The target is a DUF2267 domain-containing protein from Aureimonas.

Target sequence: MSDLYDRLSASASLTPETAREAVGNILAFLRSQSDDPAVETMIAETPGADEAIGAAGDTEFGGGIMALGAKLMGLGLDMGQIRTVGEELVAFSKAHTDEATVSRAIASVPALAPFI

Starting minibinder sequence: SEEIDRLLEEVRERIRRIAESQPAIARFAMALVDYIIRLLENEEEPDPERDRALAAFLRSVIRELEEAA

Computed backbone of the complex, before any changes:
Amino acid sequence: MSDLYDRLSASASLTPETAREAVGNILAFLRSQSDDPAVETMIAETPGADEAIGAAGDTEFGGGIMALGAKLMGLGLDMGQIRTVGEELVAFSKAHTDEATVSRAIASVPALAPFI
Amino acid sequence: SEEIDRLLEEVRERIRRIAESQPAIARFAMALVDYIIRLLENEEEPDPERDRALAAFLRSVIRELEEAA
Repeated sequence: MSDLYDRLSASASLTPETAREAVGNILAFLRSQSDDPAVETMIAETPGADEAIGAAGDTEFGGGIMALGAKLMGLGLDMGQIRTVGEELVAFSKAHTDEATVSRAIASVPALAPFI
Repeated sequence: SEEIDRLLEEVRERIRRIAESQPAIARFAMALVDYIIRLLENEEEPDPERDRALAAFLRSVIRELEEAA
């Protein structure tokens, strides 16, 4: 997971702490919005994912993608940074699990499609 | 397209309705609208399938903003 945060610091101009919070919120959102077992597999096999989710704290996503987006902007991210975090997280997860699992997990939450 | 323009204007109206009660969501939704407009300005040719997918996405955004109100 530290390699991901280092990449995000370079590519999205985020501190490692902000990058971790953003990743944690995205993963918590994915877990909250999907019943597909692929999501839990992705989280279990992606190094540091559980820790990032725990660090994100008590996050409620009853408002769907709008609530996630509002939270990420509250951390200081703009739309370009949000897009970059999503892309880098997906690439990192595919490298540590497999493409089919990650693609299935993301497809189970259609609201994420425009961002990934 | 005319449908995308109409949906973006409806998103803006929904944002205005929640700006006082849900300012963080309104801020994100405004940023999202700006992002979509810039993507469309960079397109040189119409893409009917992308336009349909975008319209479906914007309708889901409108539904979420309505629920946030």

All structures and outcomes described here were computed, so they are plausible predictions that no measurement has checked.

The first variant made the changes F28Y, A29Y, A31V and E64V. The binder's Phe28 had rested against the target's Met66, Gly69, Ala70, Met73 and Met79, Ala31 had touched the last two, and Ala29 had grazed Met66. Binder Glu64 had contacted target Gly64 and hydrogen-bonded to the backbone of Ile65 and Met66. Predicted binding was far weaker, and no reliable pose emerged. Crowding along helix 2 and valine's inability to form side-chain hydrogen bonds were both plausible causes.

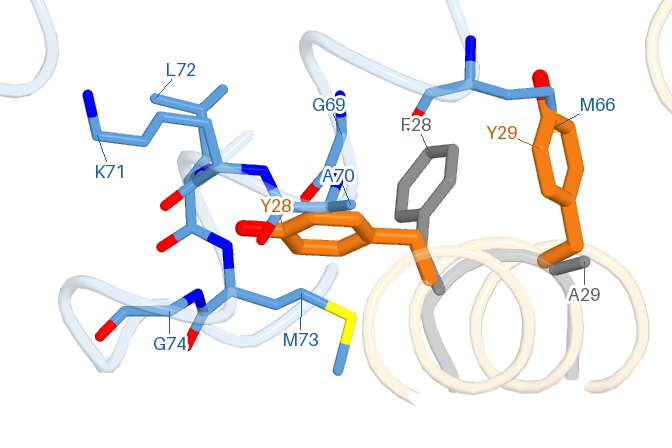
F28Y and A29Y laid onto the earlier pose near target Met66, Ala70 and Met73, with old side chains gray, new ones orange and target residues blue. Only one of the repeated predictions is pictured each time, with dashes for its possible hydrogen bonds; the text follows the consensus of the predictions, so the two can differ.

A24L, E64Q and L65R altered the binder's Ala24, which had brushed target Ala70, the backbone-bonding Glu64, and Leu65, which had leaned on target Met66. The result was a predicted loss. The variant could not be placed with confidence, so contacts offered no explanation, though a charged arginine may have been a poor partner for methionine.

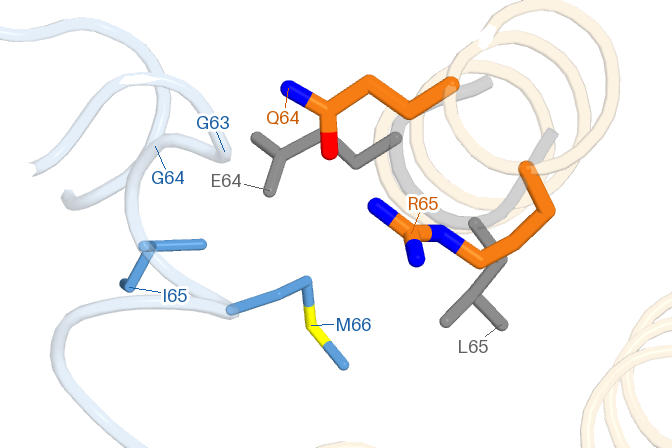
E64Q and L65R beside target Gly63, Gly64, Ile65 and Met66.

F57L, V61A and E64D shortened three side chains on the binder's helix 3. Phe57 had touched target Pro114 and Phe115, Val61 had met target Met66, and Glu64 had bonded to the nearby backbone. The modelled interface improved, and this variant became the current lead. Leu57 kept the old partners and added target Ile65 and Ala111, Ala61 still met Met66, and Asp64 preserved the hydrogen bonds while reaching target Gly63. Binder Ala53 and Leu54 also settled against Pro114, suggesting that the smaller residues together let the helix sit closer.

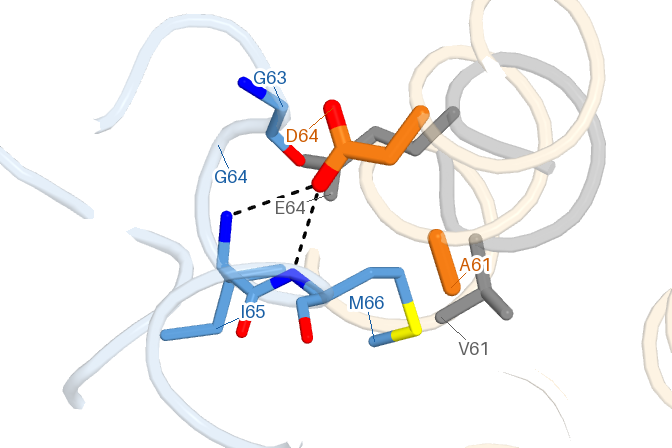
E64D and V61A with the target stretch from Gly63 to Met66.

A29V and A53M enlarged two alanines of the current lead: Ala29, at the fringe of target Met66, and Ala53, against target Pro114. A large predicted loss followed. Val29 now pressed on Met66 while binder Leu65 lost it, and Met53 touched target Ala113 in place of Pro114. The added bulk may have nudged the helices out of their fit.

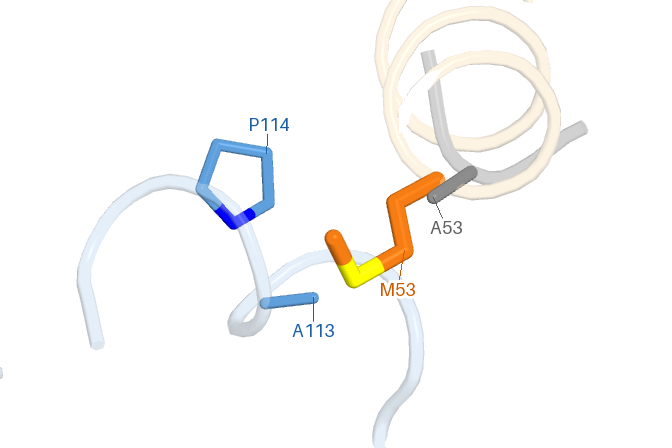
A53M next to target Ala113 and Pro114.

In the next variant, F28M replaced the binder ring lying among target Met66, Met73 and Met79, and L32F replaced a leucine that touched target Phe115. Predicted binding weakened sharply. No dependable pose was found, but a flexible methionine might have filled the ring's place poorly, or Phe32 might have been too large.

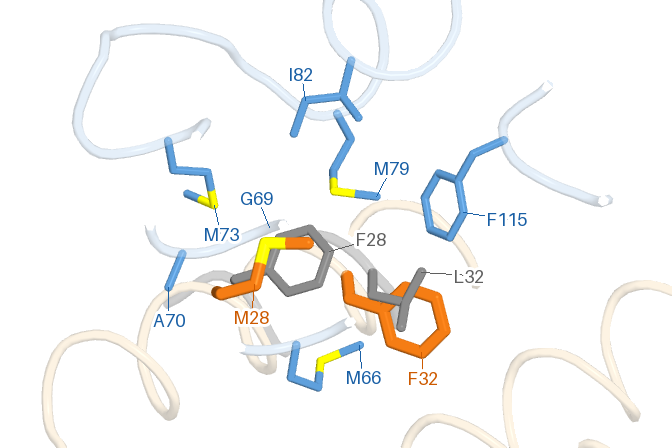
F28M and L32F among target Met66, Met73, Met79, Ile82 and Phe115.

Y35W and A56V came next. In the current lead, Tyr35 had touched only target Met79, and Ala56 had no steady partner. The modelled interface improved greatly, and both changes were carried forward. Trp35 spanned target Met79, Arg83, Pro114 and Phe115, while Val56 reached target Pro110. The broad indole ring probably helped by bridging two parts of the target surface, and valine by covering a nonpolar proline ring, but their shares could not be separated.

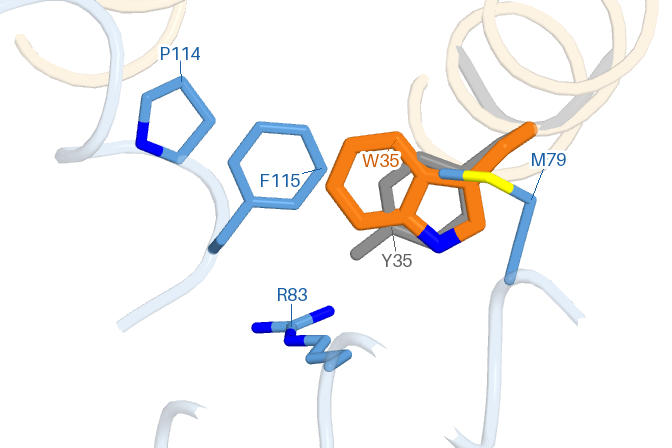
Y35W with target Met79, Arg83, Pro114 and Phe115.

R27I and D64K changed the binder's Arg27, which had lain on target Met73, and Asp64, which had bonded to the backbone of target Ile65 and Met66. Predicted binding was much weaker. Ile27 made no lasting contact, and Lys64 stayed against the target without the hydrogen bonds. A new contact between binder Ile25 and Met66 did not compensate. A carboxylate can accept hydrogen bonds from backbone NH groups and a lysine side chain cannot, which likely contributed.

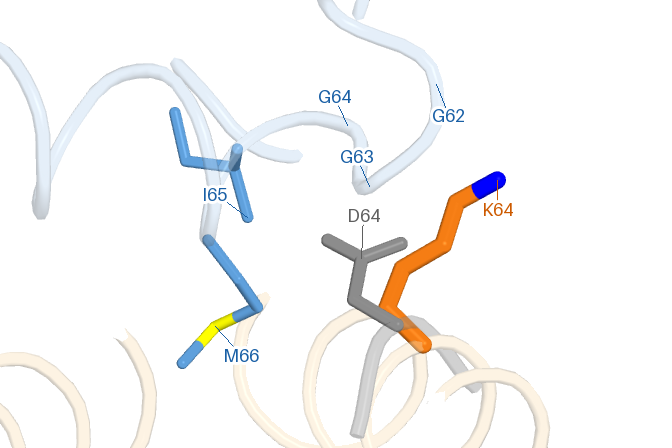
D64K beside the target segment from Gly62 to Met66.

F28V and D64H addressed the same backbone-bonding aspartate, along with the binder's phenylalanine among the target methionines. The modelled interface deteriorated badly. Val28 no longer reached target Met79, and His64 bonded to the backbone of target Gly63 and Ile65 but left Met66. Binder Leu32 and Leu65 also lost target Phe115 and Met66, respectively. Rearranged hydrogen bonds apparently could not make up for thinner hydrophobic packing.

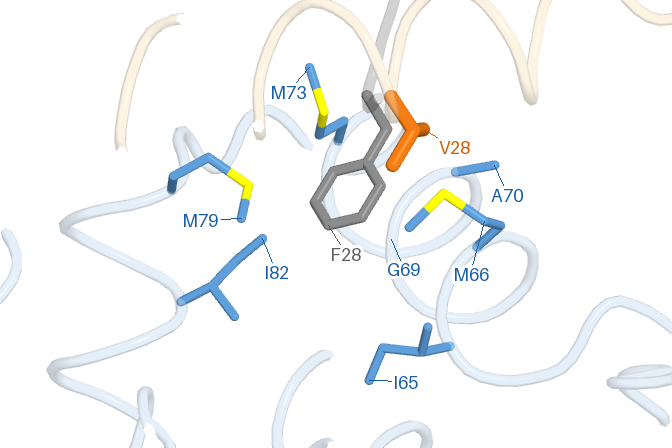
F28V facing target Met66, Gly69, Ala70, Met73 and Met79.

Another variant combined E10Q, V56I, S60T and D64E. Binder Glu10 had no steady contact, Val56 had touched target Pro110, Ser60 had skimmed target Ile65 and Ala111, and Asp64 had held the target backbone. Predicted binding was stronger, making this the current lead. Ile56 covered both Pro110 and Ala111, Thr60 rested on Ala111, and Glu64 kept the hydrogen bonds while also packing against Ile65. An extra carbon at each of these three positions probably filled small gaps, whereas Gln10 remained out of contact.

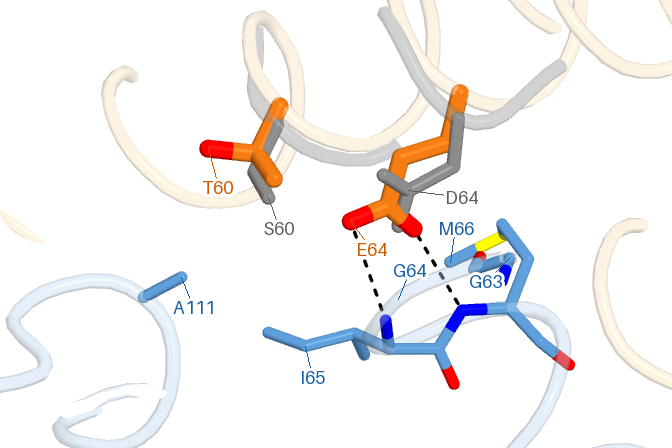
D64E and S60T near target Gly64, Ile65, Met66 and Ala111.

E44G, A53K and E64D involved a binder loop glutamate without target contacts, the alanine on target Pro114, and the glutamate on target Gly64, Ile65 and Met66. This brought a predicted loss. Lys53 touched target Ala113 as well as Pro114, and Asp64 retained the hydrogen bonds but traded packing on Ile65 for target Gly63. That trade, the lysine or a more flexible loop could each have been responsible.

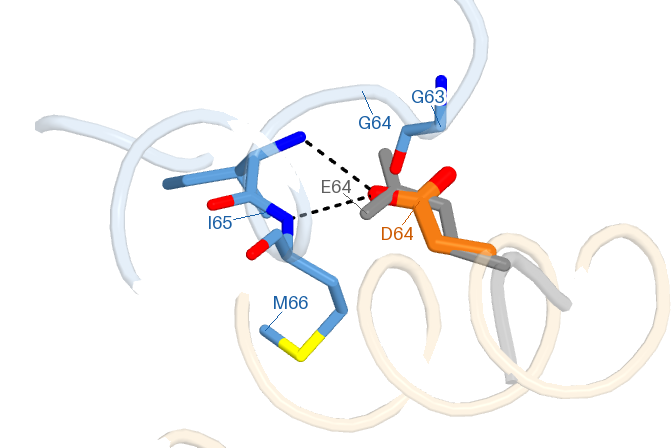
E64D alongside target Gly63, Gly64, Ile65 and Met66.

W35Y, R52A, I56T and E64D were then applied together. Binder Trp35 had bridged target Met79, Arg83, Pro114 and Phe115, Arg52 had no regular partner, Ile56 had covered target Pro110 and Ala111, and Glu64 had bonded to the target backbone. Predicted binding fell steeply. Tyr35 hydrogen-bonded to Arg83 but gave up Pro114 and Phe115, Thr56 lost Ala111, and Asp64 again shifted its packing toward target Gly63. The new polar bond seemed a poor exchange for the nonpolar contacts.

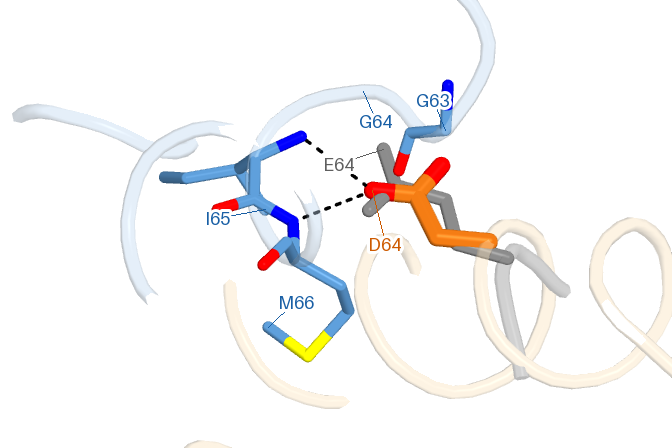
E64D at the target stretch from Gly63 to Met66.

E20D, M30R, W35F and I56A changed two binder residues with no steady contacts, Glu20 and Met30, plus the bridging tryptophan and the isoleucine on target Pro110 and Ala111. The predicted loss was large. Phe35 kept target Met79, Arg83 and Phe115 but missed Pro114, and Ala56 fell out of contact. Uncovering both prolines was a likely cause, although Asp20 and Arg30, still without partners, could have affected the binder's fold.

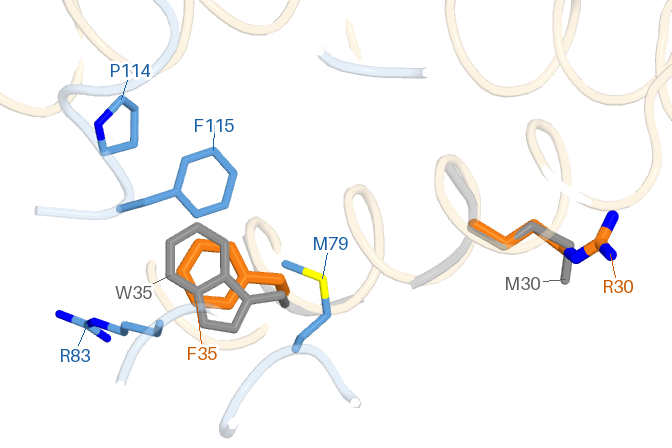
W35F and M30R with target Met79, Arg83, Pro114 and Phe115.

The following variant carried R27K, A31G, L32F and E64R. Binder Arg27 had touched target Met73, Ala31 had met target Met73 and Met79, Leu32 had met target Phe115, and Glu64 had supplied the backbone hydrogen bonds. The modelled interface deteriorated severely, leaving no trustworthy pose to inspect. Glycine may have loosened helix 2, and arginine could not have accepted the bonds that glutamate did. Both variants containing L32F lacked a reliable pose, but neither isolated it.

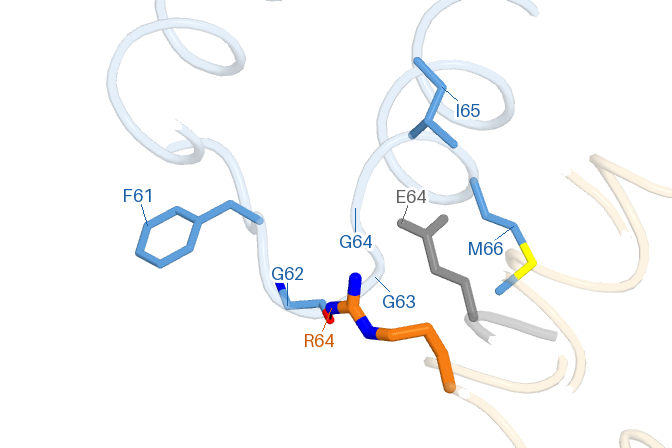
E64R near the target segment from Phe61 to Met66.

I18V and A53K altered the binder's Ile18, a helix 1 residue without target contact, and Ala53, which sat on target Pro114. Predicted binding was essentially unchanged, and the current lead was retained. Val18 stayed off the target, while Lys53 again touched target Ala113 and Pro114. Lysine therefore appeared tolerable here, which pointed toward E44G or E64D as the source of the loss when they accompanied it.

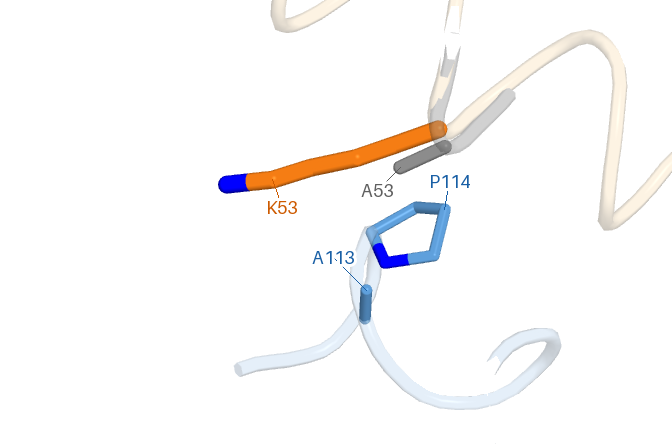
A53K against target Ala113 and Pro114.

I25T and A61E put polar groups at the binder's Ile25, which had lightly touched target Met66 and Ala70, and Ala61, which had rested on Met66. Predicted binding became far weaker. Both new residues kept those contacts, but binder Phe28 lost Ala70, and Leu57 moved from target Ile65 to Ala111. Placing a charge or a hydroxyl beside the nonpolar methionine was probably costly and may have disturbed the neighbouring packing.

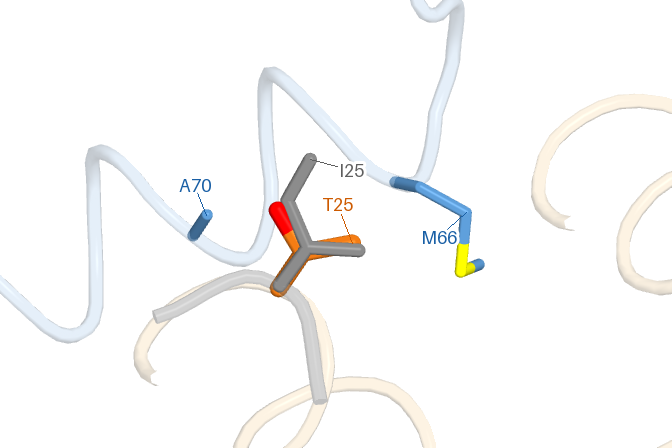
I25T close to target Met66 and Ala70.

A31L, A53V, L57F and E64Y each introduced a larger side chain. Binder Ala31 had faced target Met73 and Met79, Ala53 had faced target Pro114, Leu57 had touched target Ile65, Pro114 and Phe115, and Glu64 had bonded to the target backbone. A heavy predicted loss resulted, with no convincing placement of the binder. Overfilling a snug interface and removing the carboxylate were reasonable, though unconfirmed, explanations.

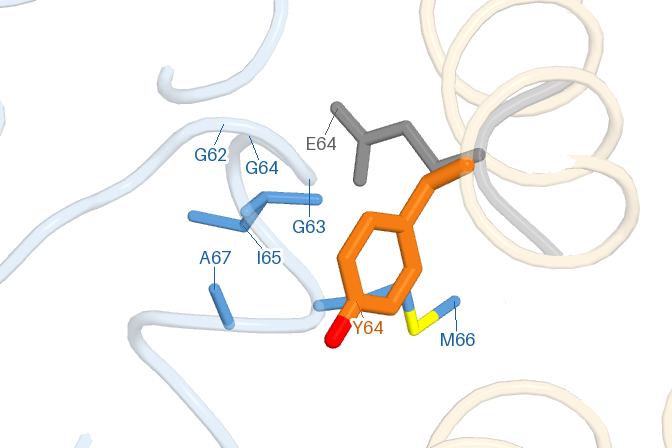
E64Y with the target segment from Gly62 to Ala67.

R27K, W35F, R38E and E64D changed the binder's Arg27 on target Met73, the bridging Trp35, the noncontacting Arg38 and the backbone-bonding Glu64. The modelled interface deteriorated. Lys27 still touched Met73 and Glu38 found no partner, but Phe35 kept only target Met79 and Phe115, and Asp64 held its hydrogen bonds without packing on target Ile65. Even chemically similar replacements seemed to lack the reach of tryptophan and glutamate.

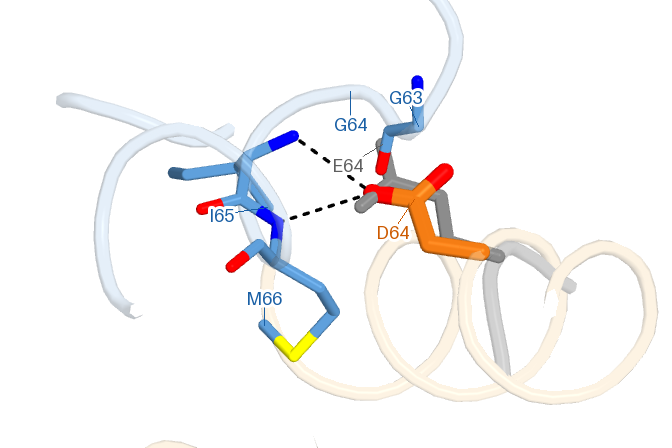
E64D next to target Gly63, Gly64, Ile65 and Met66.

The best design overall was the lead established by E10Q, V56I, S60T and D64E. It differed from the start by E10Q, Y35W, A56I, F57L, S60T and V61A, with position 64 back at glutamate. Its predicted binding was far stronger than that of the starting design, and its interface was modelled with confidence.

Final sequence: SEEIDRLLEQVRERIRRIAESQPAIARFAMALVDWIIRLLENEEEPDPERDRALAILLRTAIRELEEAA

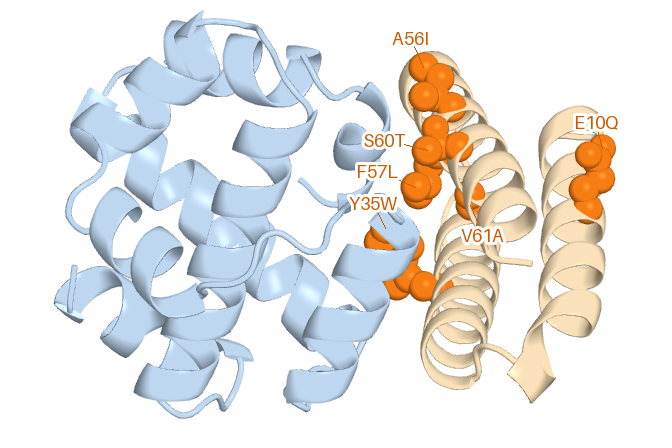
The final complex, with the target pale blue, the binder pale orange and the side chains that differ from the start as orange spheres.

For this target, the predictions favored a largely nonpolar face on the binder's helices 2 and 3, with an acidic anchor. On helix 2, that meant phenylalanine at 28 among target Met66, Met73 and Met79, supported by Arg27, a small Ala31 and Leu32, with tryptophan at 35 reaching from target Met79 and Arg83 to Pro114 and Phe115. On helix 3, it meant isoleucine at 56 and threonine at 60 over the target's Pro110 and Ala111 patch, leucine at 57 between target Ile65 and Phe115, Ala53 and Leu54 on Pro114, and a small Ala61 with Leu65 on Met66. Position 64 did best with a carboxylate bonded to the backbone of target Ile65 and Met66, and glutamate was probably preferable to aspartate.

The predictions disfavored variants that removed this carboxylate, replaced Phe28, shrank residues 35 or 56, added bulk at 29, 31 or 32, or put a charge at 61 or 65. Because every variant combined several changes, these preferences were inferred from combinations, and none was established for a single residue alone.